# Mutational analysis of an antibody Fv designed against a Bifidobacterium bifidum protein

The starting design is an antibody Fv that sits against the β-strands and an adjoining loop of its target, a histidine kinase/HSP90-like ATPase domain-containing protein from Bifidobacterium bifidum. All structures and binding effects described here are computed rather than measured.

Target sequence: MEDIDPDHMTLLGELLNEIAHNIIRHCPAGCEFDCSVMLHDDVAEVTQYNSVTHPADKSETAVSTHMGLGLCRDRLLHIGGMLRTEVEDGTWMLYARVPLSHQT

Starting design: VH: QITLKESGPTLVKPTQTLTLTCTVSGFSMHIRNVHWIRQPPGKALEWLGVIEYDGSKYYNAAFMSRLTITKDNSKNQVVLTMNNMDPVDTATYYCARSLARKGLAAYWGQGTLVTVSS VL: DIQMTQSPSSLSASVGDRVTITCKASQDISDYLAWYQQKPGKAPKLLIYDASRRFTGVPDRFSGSGYGTDFTFTISSLQPEDIATYFCQQYDSYPLTFGQGTKLEIK

Folding the sequences together gives this model.
């Protein structure tokens, strides 16, 4: 029986909500996107991509359009997780690792 | 600056196992795919396989029985292992990074020539 | 496996000439087609992807077109530094496959 930390589960939910918000905001109808969540070894791994055809996304850094992800990144680091984001060739890409159990 | 560099032995005897290491910098392998591709002297490029951002591996069926690709994201290393080498496996071996998640190779290592000879 | 067939296998042209190389896929690959330049002893360099898009830093004289199975790569005005072997590659499906190459020489 795994020792799931409720605060870590809350963070996962908040991360997924922020990802969904950013897809809706930056990937309008007809845009290609994908998001998957894999659960294994007391870890949730999230991978996500979408096309970034909106001019603001191309002219702005990822920082200005993804402020909520910045807060998630800091909180993930605090619990031993990870958040990586990159934009290349009109594609936004995200990887997150969320520890689900309380570990030191 | 994105870089990839292949390292390992340049001479291997028939039947031996080849191990090559690709050391990368300037990008995260949590987000990017890394391919192994070889080129026999004077011949076309041959795709060997890929290790994808999520750790999924896909191999060319022609090499699948003797090929293993692994990675260590924290060490920025991708490792190719190819068993039972034969003189026909003499080639320059490259590692390459995709463009975004597309299966084309936008950034290449310089390559390393591996000669398989008695 | 998707076979990629290039034509011609070698080509000789003068500086300033228009050079055309073709690549045919054995099945529909949409526009998932790249073109590479390779000089002797060097790794390939990406020139064109998505059949027609120039990669960063690639001069305007290089272009590509096509969709489905028939693809064309063009150098509008050949320069001395364009001596190389050129390859197409499909990335519609694994295994990734390459054309056999076209060796370009200056007359």
């Amino acid at each position: 029986m795994e020792d799931i930390d409720p605060d870590h589960m809350t963070l996962l939910g908040e991360l997924l909500n922020e990802i969904a918000h950013n897809i809706i905001r930056h990937c309008p109808a007809g845009c290609e996107f994908d998001c998957s969540v894999m659960l294994h070894d007391d870890v949730a791994e999230v991978t996500q991509y979408n096309s970034v055809t909106h001019p603001a996304d191309k002219s702005e850094t990822a920082v200005s359009t993804h402020m909520g992800l910045g807060l998630c990144r800091d909180r993930l680091l605090h619990i031993g997780g990870m958040l990586r984001t990159e934009v290349e060739d009109g594609t936004w890409m995200l990887y997150a690792r969320v520890p689900l159990s309380h570990q030191t | 600056q994105i870089t990839l560099k292949e390292s390992g032995p340049t001479l291997v005897k028939p039947t031996q196992t080849l191990t090559l290491t690709c050391t990368v910098s300037g990008f995260s392998m949590h987000i990017r795919n890394v391919h192994w591709i070889r080129q026999p002297p004077g011949k076309a490029l041959e795709w060997l396989g890929v290790i994808e951002y999520d750790g999924s591996k896909y191999y060319n069926a022609a090499f699948m029985s003797r090929l293993t690709i692994t990675k260590d994201n924290s060490k920025n290393q991708v490792v190719l292992t190819m068993n039972n080498m034969d003189p026909v496996d003499t080639a320059t071996y490259y590692c390459a990074r995709s463009l975004a998640r597309k299966g084309l190779a936008a950034y290449w290592g310089q390559g390393t020539l591996v000669t398989v000879s008695s | 496996d998707i076979q990629m067939t290039q034509s011609p296998s070698s080509l000789s042209a003068s500086v300033g000439d228009r050079v055309t190389i073709t690549c045919k896929a054995s099945q529909d690959i949409s526009d998932y087609l790249a073109w590479y330049q390779q000089k002797p002893g060097k790794a390939p360099k990406l020139l064109i992807y998505d059949a027609s898009r120039r990669f960063t830093g690639v001069p305007d004289r290089f272009s590509g077109s096509g969709y489905g199975t028939d693809f064309t790569f063009t150098i509008s005005s050949l320069q001395p530094e364009d001596i190389a072997t050129y390859f197409c590659q499909q990335y519609d499906s694994y295994p990734l496959t390459f054309g056999q190459g076209t060796k370009l020489e200056i007359k």

Binder residues carry the prefix H: (heavy chain) or L: (light chain), and unprefixed residues belong to the target. Numbering is sequential along each chain and follows no antibody scheme.

In CDR-H1, H:His30 and H:Ile31 lie on a strand surface that includes Met82, Met93 and Tyr95, while H:Arg32 forms salt bridges with Glu86 and Glu88. In CDR-H3, H:Arg97 pairs with Glu88, which also makes a backbone hydrogen bond with H:Ala100. The loop residue Asp89 is held by H:Lys102, L:Tyr49 and L:Arg53. Each variant is made from, and compared with, the best design so far, called the incumbent.

1. The H:S28W + H:R32N mutations are predicted to compromise affinity severely. In the incumbent, H:Ser28 only grazes Arg84 and Glu86, whereas H:Arg32 pairs with the glutamates and rests on Met93. The variant cannot be placed reliably. Asparagine may be too short to replace arginine, or tryptophan too bulky for the edge of the site.

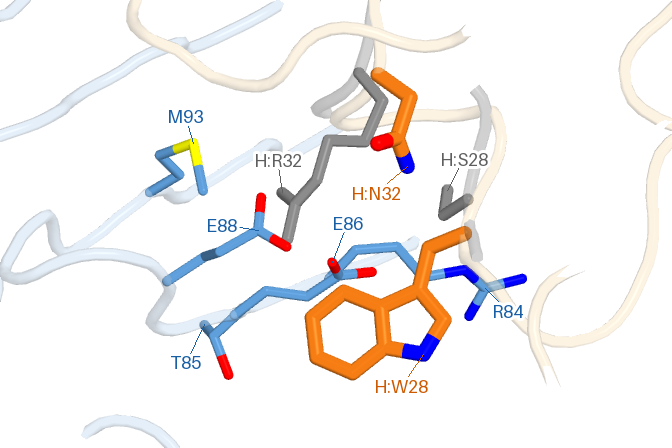
H:S28W + H:R32N overlaid on the earlier design's pose near Arg84, Glu86, Glu88 and Met93, with old side chains gray, new ones orange and target residues blue. Here and below, any dashes link polar atoms that lie close in one sampled model; the text goes by what most predictions agree on, which may be fewer bonds.

2. Once H:I31W + H:R32Y is introduced, the modelled interaction persists essentially unaltered. H:Trp31 keeps the isoleucine's strand contacts and adds packing and hydrogen bonds with Tyr49 and Leu94. H:Tyr32 trades the salt bridges for a hydrogen bond to Glu88. Elsewhere, H:Arg101 gains a salt bridge with Asp34, while H:His30 leaves Met82 and H:Leu99 leaves Glu88 and Asp89. Gains and losses appear to cancel, and the incumbent stands.

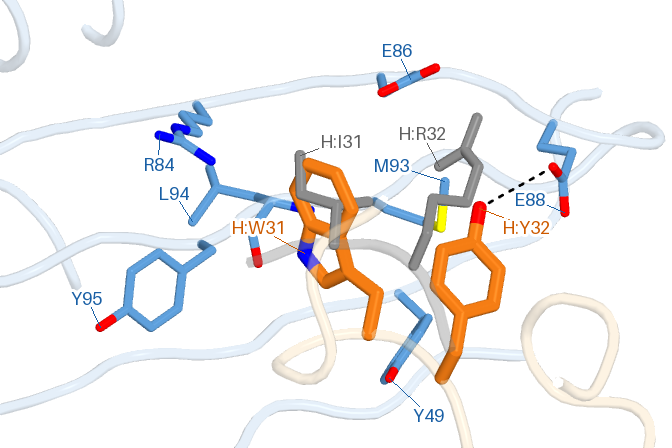
H:I31W + H:R32Y with Tyr49, Glu86, Glu88, Met93, Leu94 and Tyr95.

3. Once H:R32P + L:R53Y is introduced, the Fv is predicted to become a far weaker binder. The mutations remove the arginines that pair with Glu86 and Glu88 and, from CDR-L2, with Asp89. No dependable pose emerges. Lost charge complementarity is a plausible cause, and proline may also distort CDR-H1.

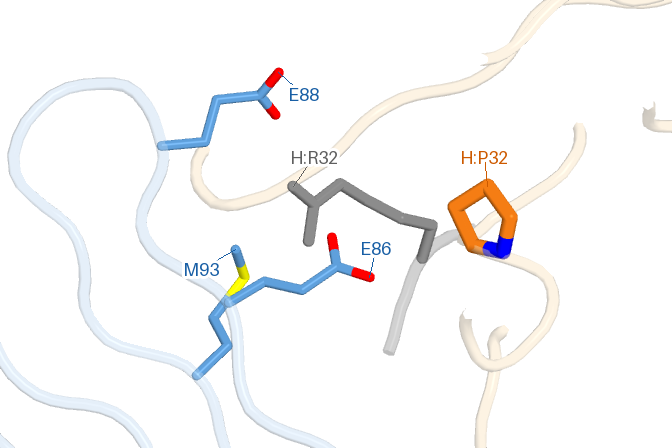
H:R32P overlaid on the earlier design's pose, with Glu86, Glu88 and Met93.

4. The H:R32N + H:A100R variant is computed to bind far more weakly than the incumbent. H:Ala100 ordinarily fits against Glu88 and Met93, where arginine may lack room despite its suitable charge. The salt bridges of H:Arg32 are removed as well, and with the new pose uncertain, neither mutation can be singled out.

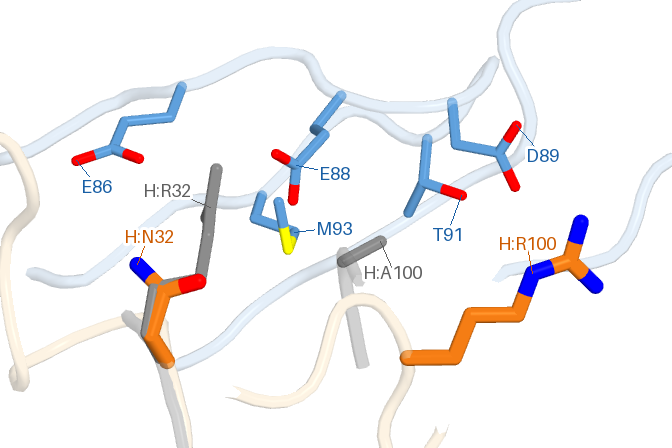
H:R32N + H:A100R overlaid on the earlier design's pose, with Glu86, Glu88, Asp89, Thr91 and Met93.

5. The H:Y107R + L:R53L mutations sharply compromise predicted affinity. H:Tyr107 of CDR-H3 makes only marginal contact with Glu88, while L:Arg53 forms a salt bridge with Asp89 that leucine cannot make. The new contacts are unresolved, but positive charge added at H:107 does not appear to make up for its removal at L:53.

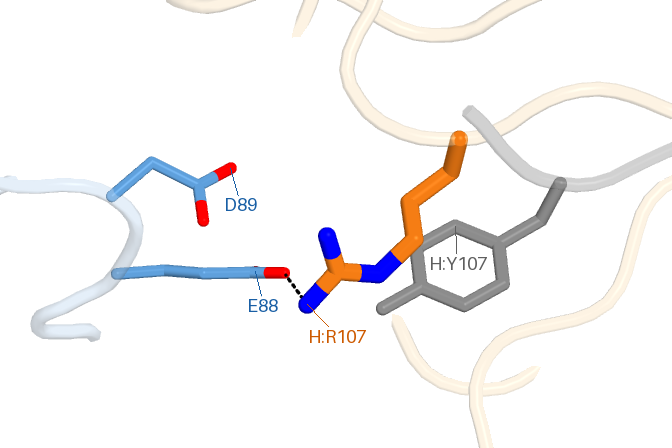
H:Y107R with Glu88 and Asp89.

6. Once H:S28T + H:K102Y is introduced, the computed interaction weakens greatly. Threonine is a modest change at a peripheral position, whereas tyrosine removes the CDR-H3 salt bridge to Asp89. The latter seems the likelier cause, although the mutations are not separated and the model settles on no clear binding mode.

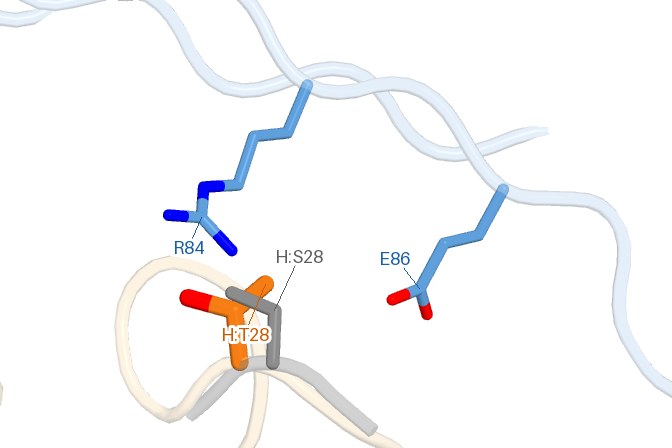
H:S28T with Arg84 and Glu86.

7. Once H:S28D + L:Y32K is introduced, the Fv is predicted to become a tighter binder. Where serine hardly reaches the target, H:Asp28 lies against Arg84 and forms a salt bridge with it. Position L:32 in CDR-L1 makes no persistent contact as either tyrosine or lysine. The new charge pair offers an explanation, though it is not tested alone, and both mutations enter the incumbent.

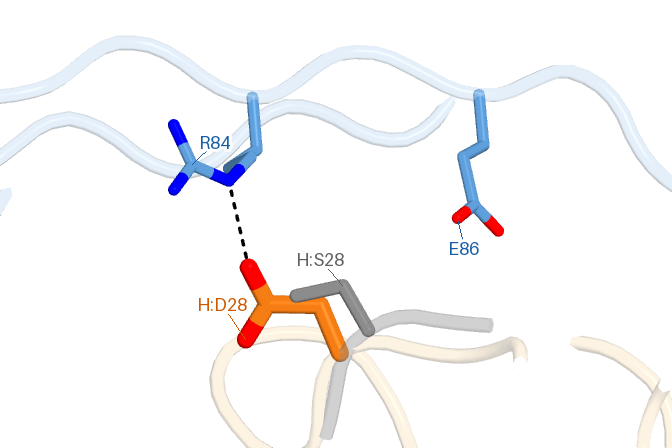
H:S28D with Arg84 and Glu86.

8. The H:A100G variant is expected to bind more weakly than the incumbent. Glycine preserves the backbone hydrogen bond to Glu88 but loses the contact with Met93. The alanine methyl group probably supplies useful hydrophobic packing, and glycine may also loosen CDR-H3.

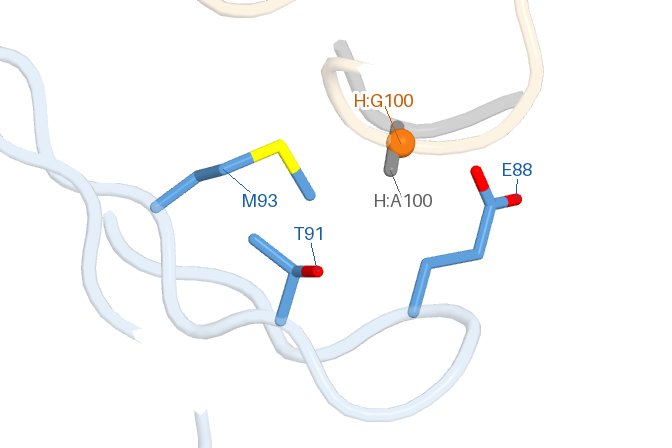
H:A100G with Glu88, Thr91 and Met93.

9. The H:K102R mutation severely compromises computed affinity. Lysine pairs with Asp89, but arginine finds no stable partner on the target, and H:Arg32 also loses its packing against Glu88. Since the charge is conserved, the site appears to depend on the reach and compact head group of lysine.

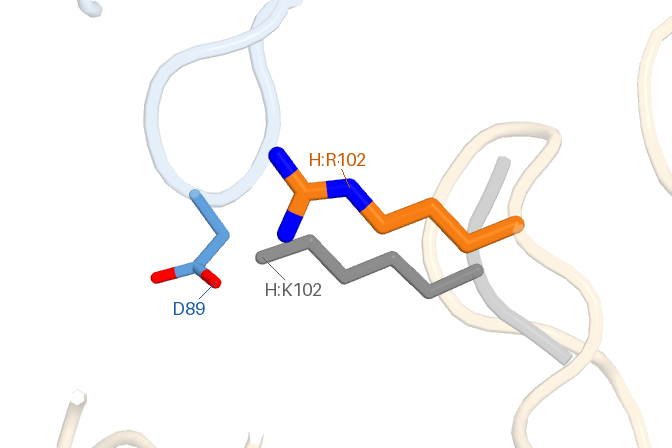
H:K102R with Asp89.

10. Once H:M29L + L:D31N is introduced, the predicted interaction remains much as it was. These positions, in CDR-H1 and CDR-L1, make no lasting contact with the target before or after mutation, which is consistent with the neutral result. Neither change is retained.

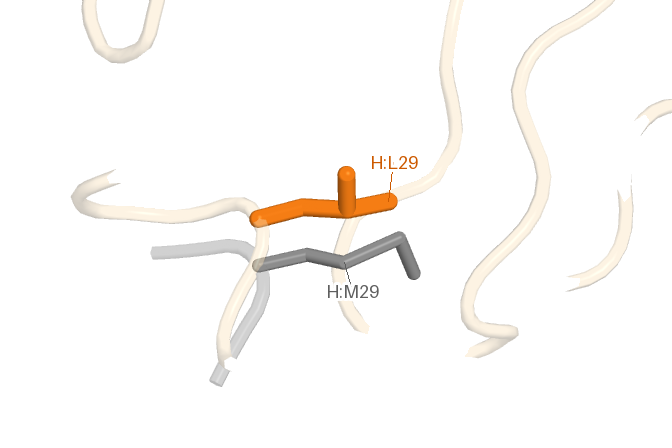
H:M29L, with no target residue near enough to be drawn.

11. Once H:I31L + H:Y53H is introduced, the modelled Fv becomes a tighter binder. In the incumbent, H:Ile31 touches only Glu86 and Tyr95, whereas H:Leu31 also covers Arg84, Thr85, Met93 and Leu94. Branching farther from the backbone may let leucine settle more fully across the strands. In CDR-H2, H:His53 rests on Thr47 as tyrosine does, and may contribute too. Both mutations are carried forward.

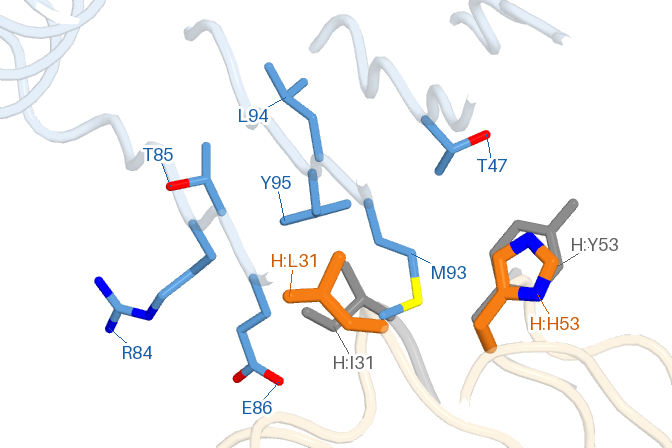
H:I31L + H:Y53H with Thr47, Arg84, Thr85, Glu86, Met93, Leu94 and Tyr95.

12. The L:Y49R variant is predicted to bind about as strongly as the incumbent. At this framework position, the tyrosine's hydrogen bond and packing with Asp89 give way to a salt bridge, and H:Leu31 loses contact with Thr85. Asp89 already pairs with H:Lys102 and L:Arg53, so another cation may add little. The tyrosine stays.

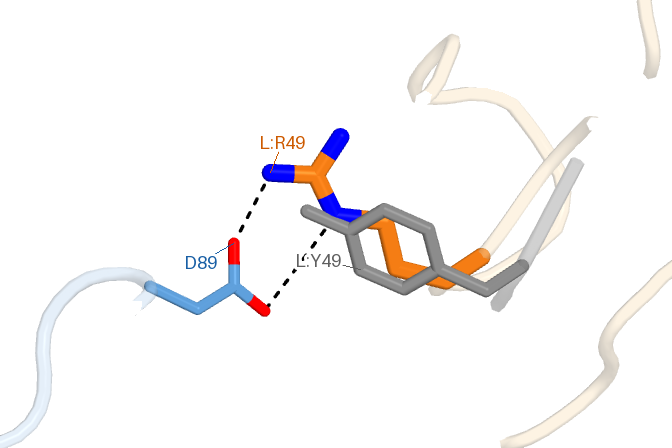
L:Y49R with Asp89.

13. The H:L31F + H:A100G mutations greatly compromise modelled affinity. H:Phe31 touches the same residues as leucine, but H:Gly100 gives up packing against Glu88, Thr91 and Met93, and H:Asp28 no longer lies closely against Arg84. The drop exceeds that for glycine alone in variant 8, suggesting that phenylalanine adds a penalty, although the incumbent has changed in between.

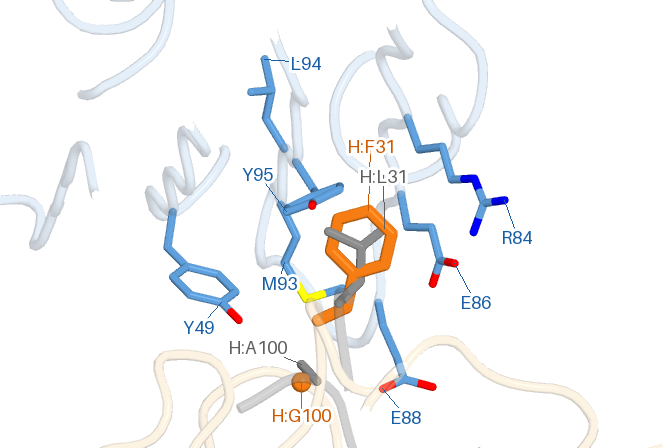
H:L31F + H:A100G with Tyr49, Arg84, Glu86, Glu88, Met93 and Tyr95.

14. Once H:L31I + H:Y107W is introduced, the interaction is predicted to weaken. Isoleucine loses the leucine's contacts with Arg84, Thr85 and Leu94, and both H:Arg32 and H:Ala100 come away from Met93. H:Trp107 now leans on Glu88 and H:Arg101 hydrogen-bonds to Tyr49, apparently without compensating. The result agrees with a preference for leucine at H:31 but does not isolate it.

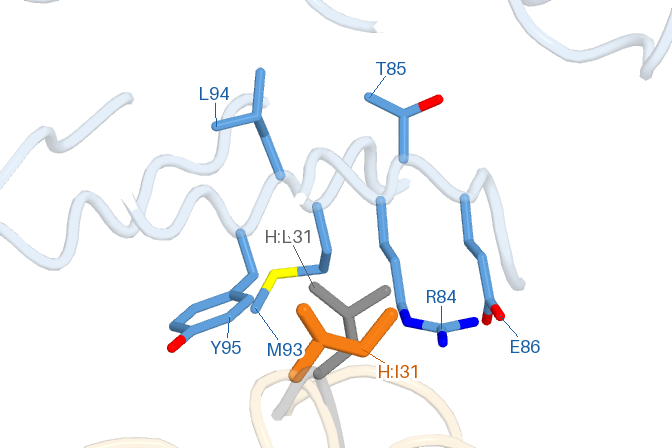
H:L31I with Arg84, Thr85, Glu86, Met93, Leu94 and Tyr95.

15. Once H:R97L + H:R101N is introduced, the Fv is computed to become a much weaker binder. H:Leu97 forfeits the salt bridge to Glu88, and H:Asn101 still reaches Tyr49 but no longer Met93. The pose shifts: H:Leu31 and H:His53 gain contacts with Tyr49 and H:Tyr107 hydrogen-bonds to Glu88, while CDR-H1 loses packing against Arg84 and Thr85. One or both CDR-H3 arginines probably help to hold the Fv in register.

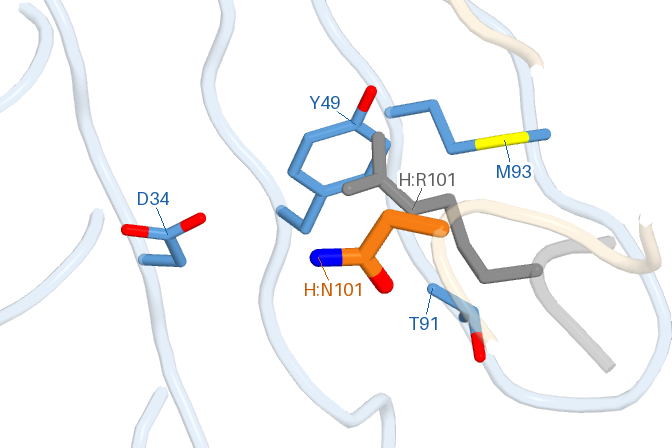
H:R101N with Asp34, Tyr49, Thr91 and Met93.

16. The H:R32Y variant is predicted to bind more strongly than the incumbent and replaces it. Tyrosine gives up the salt bridges to Glu86 and Glu88, but it hydrogen-bonds to Glu86, lies against it, and maintains the packing with Glu88 and Met93. A ring with a polar tip seems to suit this partly acidic, partly hydrophobic patch better than a flexible cation. The same mutation brings no net gain alongside H:Trp31 in variant 2, so its benefit may depend on its neighbors.

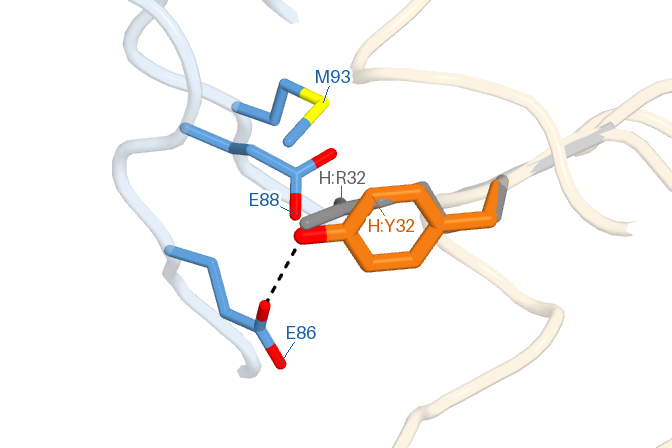
H:R32Y with Glu86, Glu88 and Met93.

17. The H:R97H + H:A100G mutations are expected to compromise affinity severely. The variant has no trustworthy pose, so only the old contacts offer guidance. Histidine, shorter and mostly uncharged, is unlikely to sustain the salt bridge to Glu88, and glycine removes the methyl group from a residue that fits against Glu88, Thr91 and Met93.

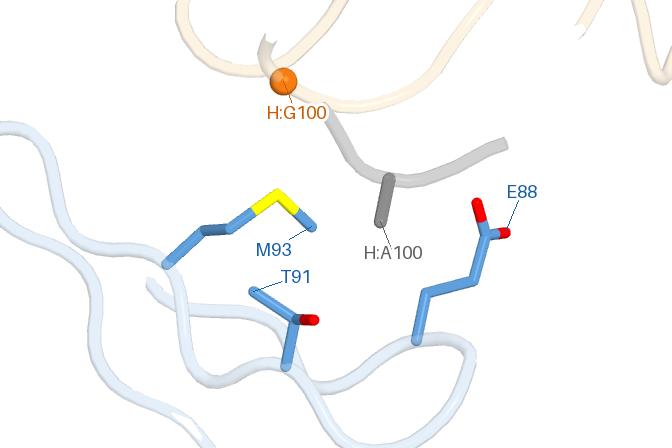
H:A100G overlaid on the earlier design's pose, with Glu88, Thr91 and Met93.

The best design overall is variant 16, which carries H:S28D + H:I31L + H:R32Y + H:Y53H + L:Y32K. It is predicted to bind far better than the starting design, and its interface is modelled with confidence.

Final design: VH: QITLKESGPTLVKPTQTLTLTCTVSGFDMHLYNVHWIRQPPGKALEWLGVIEHDGSKYYNAAFMSRLTITKDNSKNQVVLTMNNMDPVDTATYYCARSLARKGLAAYWGQGTLVTVSS VL: DIQMTQSPSSLSASVGDRVTITCKASQDISDKLAWYQQKPGKAPKLLIYDASRRFTGVPDRFSGSGYGTDFTFTISSLQPEDIATYFCQQYDSYPLTFGQGTKLEIK

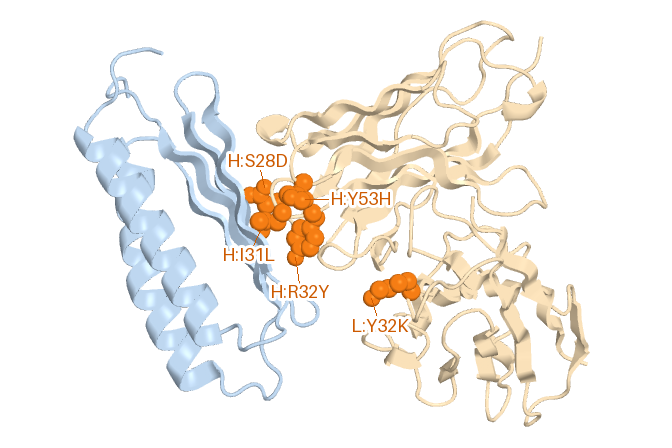
The whole final complex, with the target pale blue, the binder pale orange and side chains that differ from the start shown as orange spheres.

Against this target, the predictions favor a binder that covers the strand surface around Met93 and Tyr95 while matching the charges beside it. In CDR-H1, they favor an acidic residue at H:28 facing Arg84, leucine at H:31 across the strands, and tyrosine at H:32 against Glu86, although only the tyrosine's benefit is shown in isolation. Histidines at H:30 and H:53 supply flanking contacts. In CDR-H3, the favored residues are arginine at H:97 for Glu88, a small alanine at H:100 and a long arginine at H:101 against Met93, and specifically lysine at H:102, which joins L:Arg53 and L:Tyr49 around Asp89.

The predictions argue most directly against glycine at H:100 and arginine at H:102. Paired mutations also suggest avoiding asparagine or proline at H:32, bulk at H:100, and the loss of positive charge at H:97, H:102 or L:53. Larger aromatics at H:31 and an extra cation beside Asp89 bring no predicted gain in the variants examined, so close fit appears to matter more here than added size or charge.